A tryptophan sits among the aromatic side chains of this site, on a helix that also presents a leucine and a tyrosine, with loops and charged residues nearby. It belongs to the target, a DUF4130 domain-containing protein from Thermosipho, and the variants compared here came from a 63-residue minibinder against it. Nothing was measured: the structures were predicted, and every binding outcome was inferred from them.

The target, possibly one domain of the protein: MMVSYDGTFNGLFKLIQFCYKNNIIPDFVLKKERKISILVDLSEIEFTKKFIHDSYIFLPFLSEIKNIESLIIRYVVTKNTFLEKTLRKISKDVLTEFEKIKRKLYFLEHNGVFISSFSSNSNIIDLLFLYFLERLKNEKFIIYDEKRNIVISYNNQTRKVLKENRVNLFVQNYDPTLHLWDIYQKSITA

The starting binder: MLTEEERFEKGLEILFKIIEENKDEISEEAAEKILKSFFLAHPSPNQSLFQRAKRKAIEKIRQ

Backbone model:
């Protein structure tokens, strides 16, 4: 049995509610649309904050493990203890990656904008946005996911999400700041 | 296992050593930028510690 949703967290949450109400355990879950980000706008952030530490739906969804949605739905419908342990492990791995990337991020300031990029297996750009929003709420900043080619920009309480092909956000010239940051990263232990 | 506070303190110590060892090659502006990125990445930044760290880095470069 196959079900579908729009690829957003809100869309997934509605699909889970539908499957739970109707006792449906799909074999496969299809994303009908390619959404740029799992969060559409700032209003969805307040909804997402309720689930940011959720070990069974939100965090496993960020893992982007193939067909993770069907595993999530099966857990929600059955409450199987083996599935619980599996989802909790996946969630721990996602959080571990988020903490590692968070500590690695370097924000270059260029023309009054703080710019950073990263690459990760998990789709963590929205977690990074929420974390750095608190620290940069009065600034202009950009976070770029190099793996997914997704850019989140923030300016004056406005968040924009863009799909960018091969973004050269950093100047390719030699930059002693970037070199020292690299040395620093090699010197620290996680 | 290091705590978040221990990671912050160790990381800052390493960063000052790197700045001092490279003081002839970096500007005060570059040192300030790298310190700002470090403070942005850590969970318990405060403005007083950041300003003190900036002053210390500038002093090391001017030596």
């Amino acid at each position: 049995m196959m079900v579908s949703y729009d690829g957003t967290f809100n869309g997934l949450f509605k699909l889970i509610q539908f499957c739970y109400k109707n006792n449906i355990i799909p074999d496969f879950v299809l994303k009908k649309e390619r959404k740029i980000s799992i969060l559409v706008d700032l209003s969805e952030i307040e909804f997402t904050k309720k689930f940011i530490h959720d070990s069974y739906i939100f965090l496993p969804f960020l893992s982007e493990i193939k067909n993770i949605e069907s595993l999530i739905i099966r857990y929600v419908v059955t409450k199987n203890t083996f599935l619980e342990k599996t989802l909790r492990k996946i969630s721990k791995d996602v959080l571990t990656e988020f903490e590692k990337i968070k500590r690695k991020l370097y924000f270059l300031e260029h023309n009054g904008v703080f710019i950073s990029s990263f690459s990760s297996n998990s789709n963590i750009i929205d977690l990074l946005f929420l974390y750095f929003l608190e620290r940069l709420k009065n600034e202009k900043f950009i976070i770029y996911d190099e793996k997914r080619n997704i850019v989140i920009s923030y300016n004056n309480q406005t968040r924009k999400v863009l799909k960018e092909n091969r973004v050269n956000l950093f100047v390719q010239n030699y930059d002693p700041t970037l070199h020292l940051w690299d040395i620093y990263q090699k010197s620290i232990t996680a | 296992m290091l705590t978040e506070e221990e990671r912050f303190e160790k990381g800052l110590e390493i960063l000052f050593k790197i700045i001092e060892e490279n003081k002839d090659e970096i500007s005060e502006e570059a040192a300030e930028k790298i310190l700002k990125s470090f403070f942005l990445a850590h969970p318990s930044p405060n403005q007083s510690l950041f300003q003190r760290a900036k002053r210390k880095a500038i002093e090391k470069i001017r030596q």

In the starting model, the binder's first helix lay against target L180, I183 and Y184. Its second helix ran past the tryptophan, target W181, and reached the target loop carrying Y106 and F107.

## Design 1: S37R

S37R, in the second helix, reduced predicted binding. The serine had rested against target Y106 and W181 and hydrogen bonded to the backbone of F107. With arginine, the binder could not be placed reliably, perhaps because a long, charged side chain does not fit among those rings. The starting design stayed ahead.

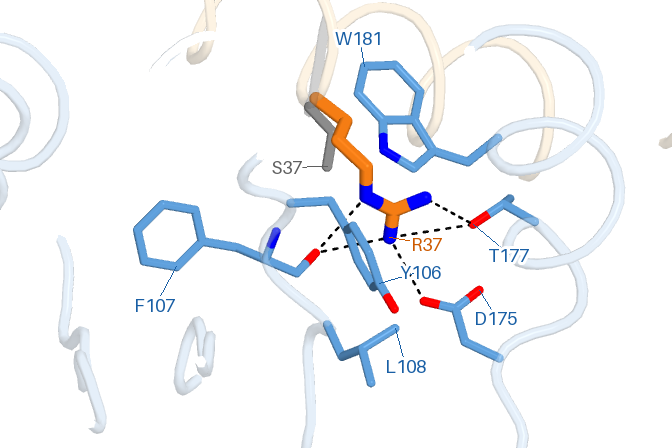
S37R, with the old side chain in gray, the new one in orange and target residues, including Y106, F107 and W181, in blue. The close-ups each come from a single predicted structure, whose polar contacts are dashed; a bond that most other predictions lack is treated as absent in the text.

## Design 2: A41H+H42Q

A41H+H42Q improved predicted binding and became the best design so far. Alanine at position 41, in the second helix, had only grazed the target. Histidine reached the backbone of target K102, R103 and L105 with hydrogen bonds and lay against R103, F132 and W181. In the binder's adjoining loop, Q42 lost a backbone hydrogen bond to target R135. A polar ring filling vacant space is a plausible explanation, though the substitutions were not tested separately.

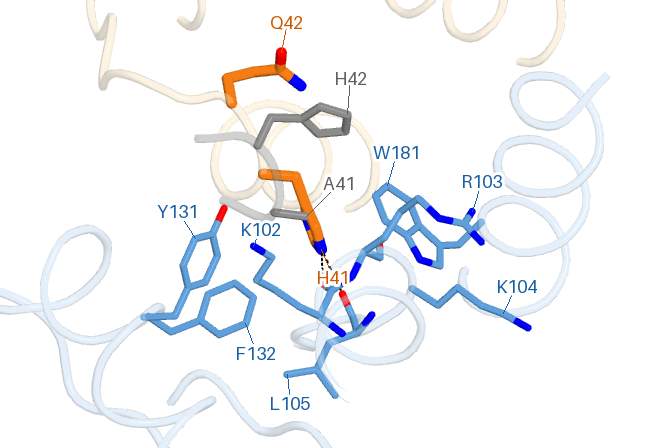
A41H+H42Q near target K102, R103, L105, F132 and W181.

## Design 3: Q42S

With Q42S, predicted binding was essentially unchanged. Serine restored the backbone hydrogen bond to target R135, and binder S37 regained its bond to target F107, while binder K33 lost a salt bridge to target D175. These shifts may have cancelled out. Q42 was retained.

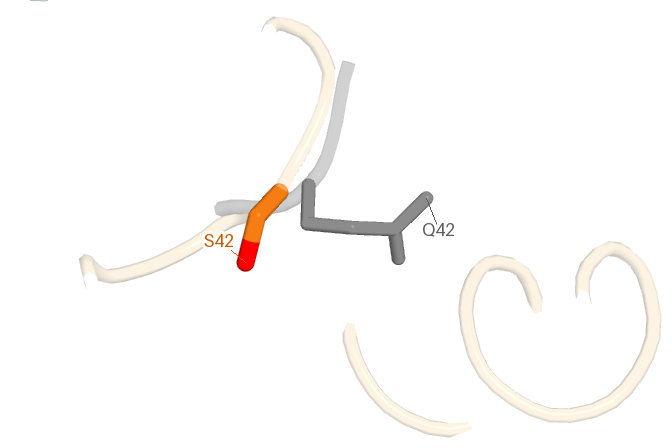
Q42S, with no target residue near enough to be shown.

## Design 4: L15Y+S37W

L15Y+S37W brought a large predicted loss and was dropped. Binder L15, in the first helix, had leaned on target Y184, and S37 on target Y106 and W181. The variant had no dependable binding position, so crowding by either larger ring is only a guess.

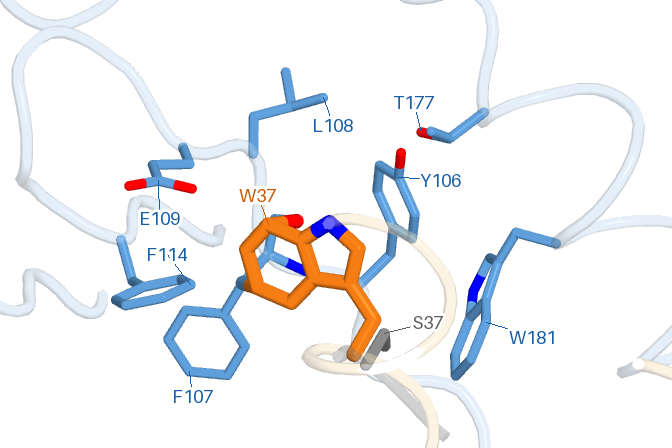
The S37W substitution among target Y106, F107 and W181.

## Design 5: S37N

By the model, S37N made the binder far more likely to bind, and it was carried forward. Asparagine kept serine's contacts with target Y106 and W181, added packing against F107 and hydrogen bonded to the F107 backbone.

Serine had made that bond in some earlier models, so the bond alone is probably not the explanation. The slightly longer amide may reach the backbone more comfortably while filling the space between the rings.

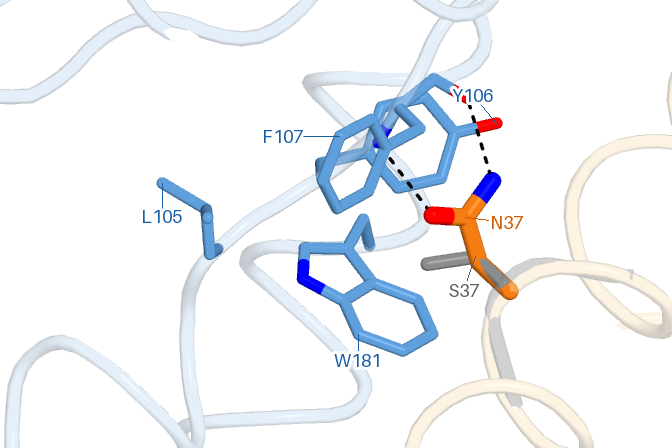
S37N beside target L105, Y106, F107 and W181.

## Design 6: A30L+H41S

Predicted binding fell sharply with A30L+H41S, and neither was kept. Binder L30, in the second helix, gained packing against target P176 and T177. However, S41 gave up histidine's hydrogen bonds to the backbone of target K102, R103 and L105, along with its contacts to F132 and W181. Serine may be too short to span this pocket, although a cost from the leucine cannot be excluded.

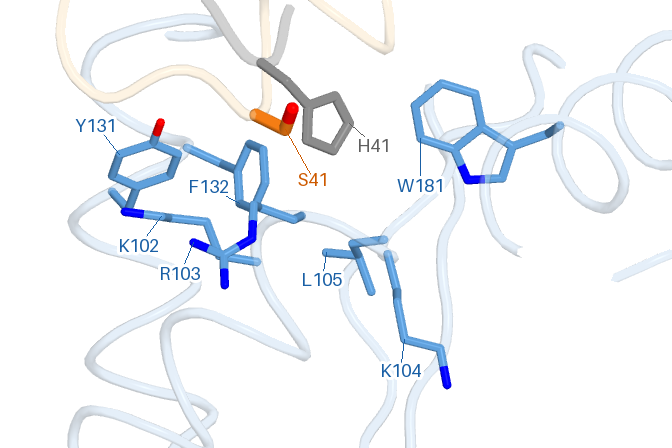
The H41S substitution with target K102, R103, L105, Y131 and F132.

## Design 7: L40F+H41W

L40F+H41W was much less likely to bind, by the model, than design 5. Phenylalanine at binder position 40 added contacts with target F114 and F132 but lost the backbone hydrogen bond to R135. W41 lay against target R103 and Y131 without histidine's bonds to the target backbone, and binder K36 lost its salt bridge to target E109. The extra bulk may have cost more in polar contacts than it returned in packing.

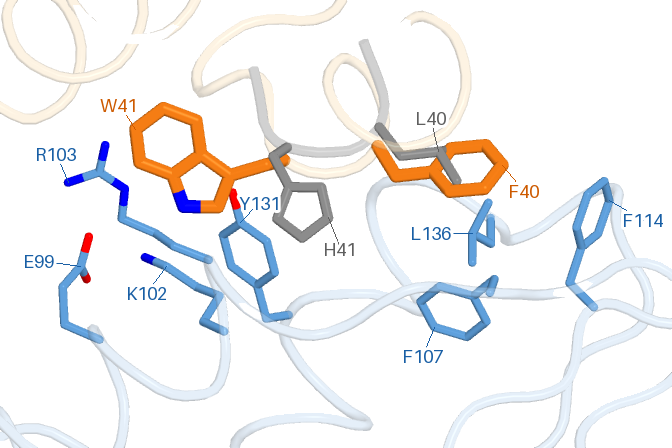
L40F+H41W near target R103, F107, F114, Y131 and L136.

## Design 8: K36N+L40K

K36N+L40K, both in the second helix, greatly reduced predicted binding and was set aside. N36 lacked lysine's salt bridge to target E109 and hardly reached F114. K40 touched target F114 and L136 but lost leucine's contact with F107 and its backbone bond to R135. Removing a paired charge and putting a new one on a greasy patch could each have contributed.

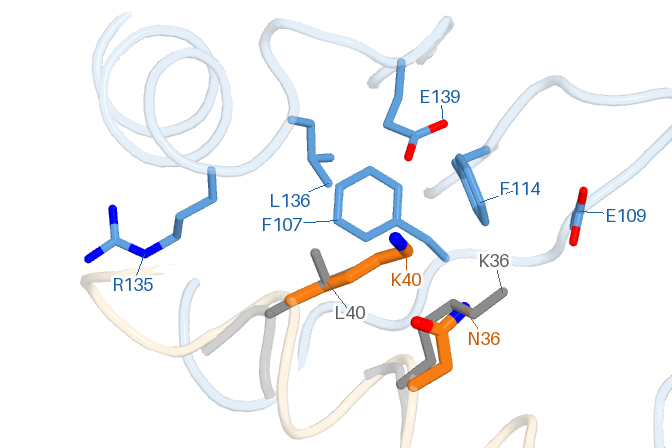
K36N+L40K with target F107, E109, F114, R135 and L136.

## Design 9: I14Q+I34F

The result of I14Q+I34F was a predicted loss, leaving design 5 in front. In the first helix, Q14 kept isoleucine's contacts with target Y184 and S187 and added I188. In the second, F34 stayed on target L180 and traded T177 for W181 and Y184. Binder K33 also left target T177. These contacts do not clearly explain the loss.

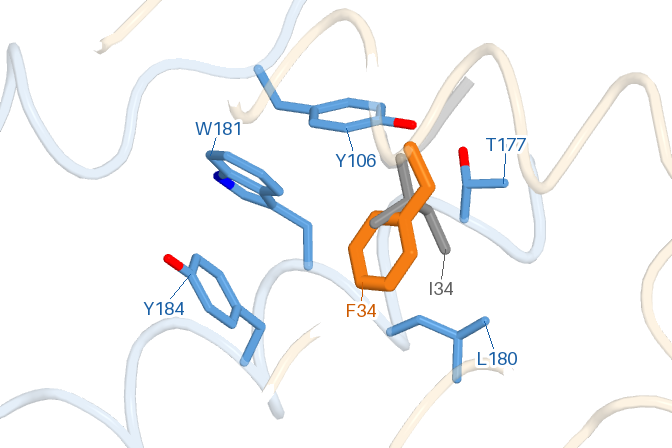
The I34F substitution facing target T177, L180, W181 and Y184.

## Design 10: N37M+H41E

N37M+H41E cut predicted binding severely and went no further. No trustworthy arrangement of the complex emerged. Methionine cannot reproduce asparagine's side-chain hydrogen bond to target F107, and glutamate, unlike histidine, normally has no side-chain hydrogen to offer a backbone carbonyl. Either could have mattered.

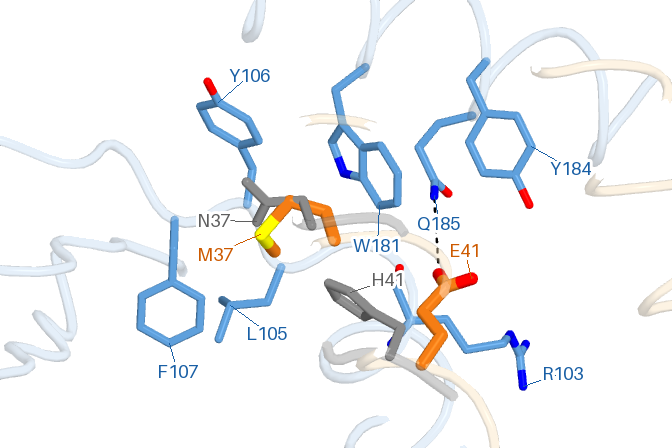
N37M+H41E amid target R103, L105, Y106, F107 and W181.

## Design 11: K33I+N37S

A large predicted loss followed K33I+N37S, so both were discarded. Binder K33 had paired with target D175 and rested on T177, while N37 had engaged target Y106, F107 and W181. Without them, the binder's placement was uncertain. Returning to serine presumably undid the gain of design 5, and since earlier serine designs did dock, losing the lysine may have added to the damage.

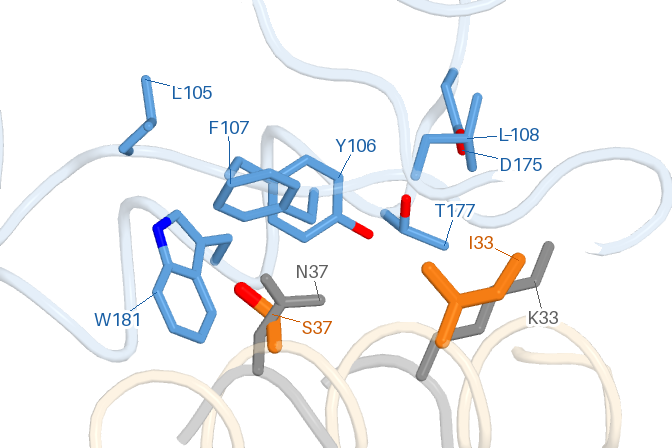
K33I+N37S near target Y106, F107, D175, T177 and W181.

## Design 12: I34L+F38V

I34L+F38V gave a predicted gain and became the best design so far. L34 kept isoleucine's contacts with target T177 and L180 and extended to Y106 and W181. One helical turn along, V38 touched target W181 as well as Y184, where phenylalanine had rested on Y184 alone.

The pair may fit around the tryptophan more snugly, though neither can be credited individually. The gain came even as binder H41 lost its hydrogen bonds to the backbone of target K102 and R103.

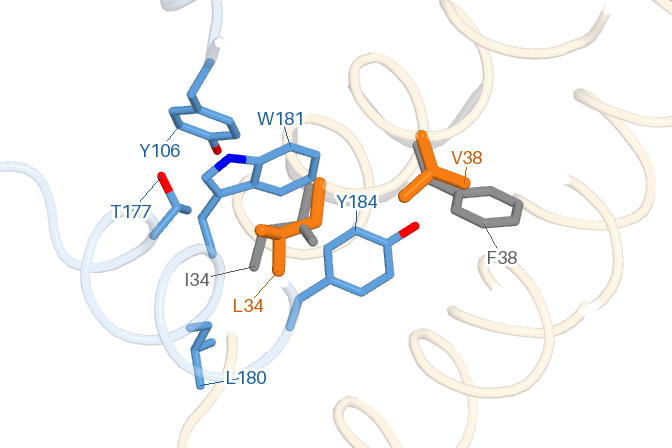
I34L+F38V against target Y106, T177, L180, W181 and Y184.

## Design 13: L15V+N37S

Compared with design 12, L15V+N37S was far less likely to bind, by the model. V15 still touched target Y184, but S37 lost both the packing and the hydrogen bond to target F107. Binder L34 also slipped from target Y106 and T177, and binder K36 from target E109. This agrees with a preference for asparagine, although the valine's share is unknown.

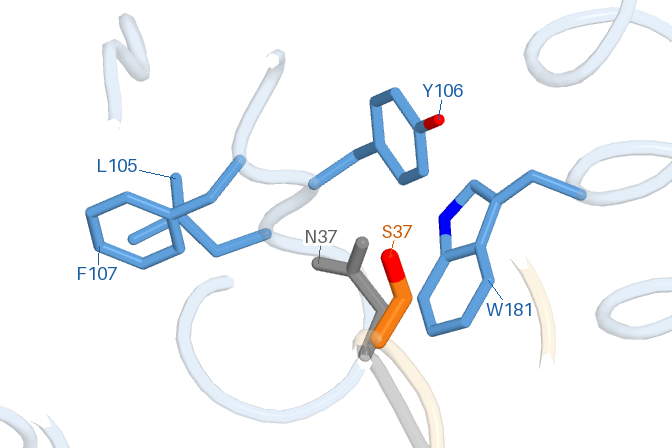
The N37S substitution next to target Y106, F107 and W181.

## Design 14: G11V+I14Y

G11V+I14Y, both in the first helix, strongly reduced predicted binding and was not kept. V11 settled against target Y184 and I188, which glycine had scarcely reached. Y14, however, lost isoleucine's packing on those residues and only brushed target S187. The larger side chains may have changed how the helices met.

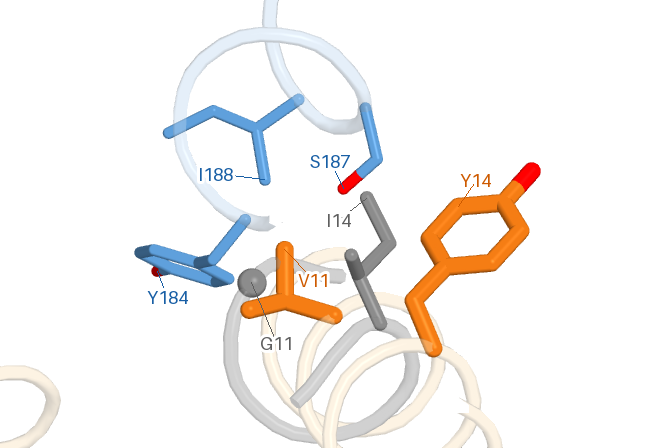
G11V+I14Y opposite target Y184, S187 and I188.

## Design 15: T3S+H41K

T3S+H41K left predicted binding about level, so design 12 stood. Binder position 3, in the opening loop, made no lasting target contact with either residue. H41 had lain against target K102, Y131 and F132 and hydrogen bonded to Y131. K41 lay along target R103 and F132, bonded to the L105 backbone and used its own backbone to bond to Y131. A flexible hydrogen-bond donor could apparently stand in for histidine.

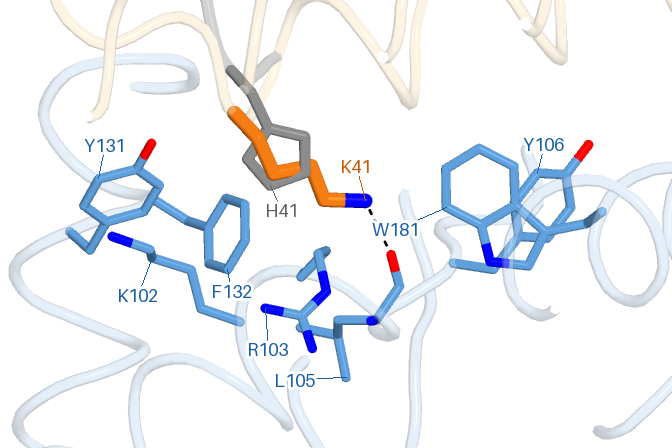
The H41K substitution with target R103, L105, Y131 and F132.

## Design 16: V38F+H41Y

Predicted binding was much reduced by V38F+H41Y. F38 kept target Y184 but lost valine's contact with W181, and binder L40 left target F132. Y41 looked well connected, bonding to the backbone of target K102 and L105 and touching R103, F132 and W181. The contacts alone hardly account for so large a drop, though the bigger rings may have crowded the interface.

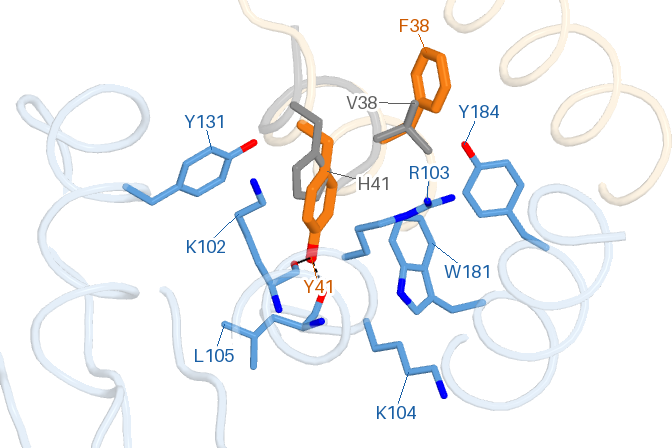
V38F+H41Y near target K102, R103, L105, W181 and Y184.

## The best design overall

Design 12 led the series, with predicted binding far better than the start. It differed from the starting binder by I34L+S37N+F38V+A41H+H42Q, and its interface was modelled with confidence.

Its sequence: MLTEEERFEKGLEILFKIIEENKDEISEEAAEKLLKNVFLHQPSPNQSLFQRAKRKAIEKIRQ

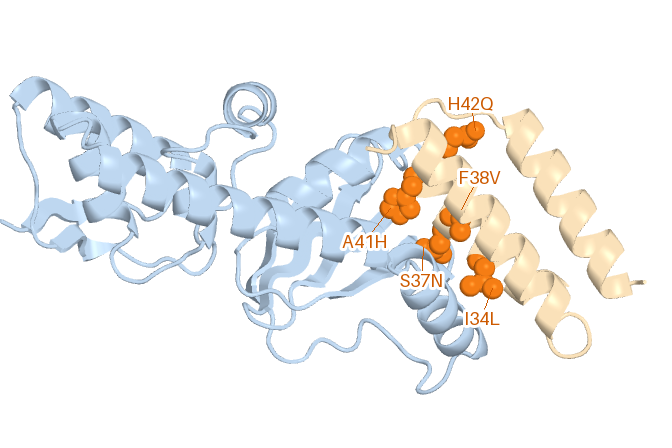
The final complex, with the target in pale blue, the binder in pale orange and the side chains changed from the start as orange spheres.

## What this target wants

The predictions favor a second helix that combines moderately sized hydrophobic side chains with well-placed hydrogen bonds. The clearest preference is asparagine at binder position 37, nestled against target Y106 and W181 and bonded to the F107 backbone. At position 41, they favor histidine, with lysine tolerated, reaching toward target Y131 and F132.

Around these, the models favor binder L34 and V38 together on target W181, and binder L40 on target F107 and L136. Binder I14, L15 and I18 supply aliphatic cover for target Y184. At the edge, binder K33 and K36 pair with target D175 and E109, though neither lysine was tested alone. Binder position 42 appears permissive.

The predictions argue against arginine at position 37 and rank serine there well below asparagine. Other warnings come only from paired substitutions and are less certain: tryptophan or methionine at 37, lysine at 40, serine or glutamate at 41, and large aromatics at 14, 15, 34, 38, 40 or 41. On this already aromatic surface, the models favor a close fit over added bulk.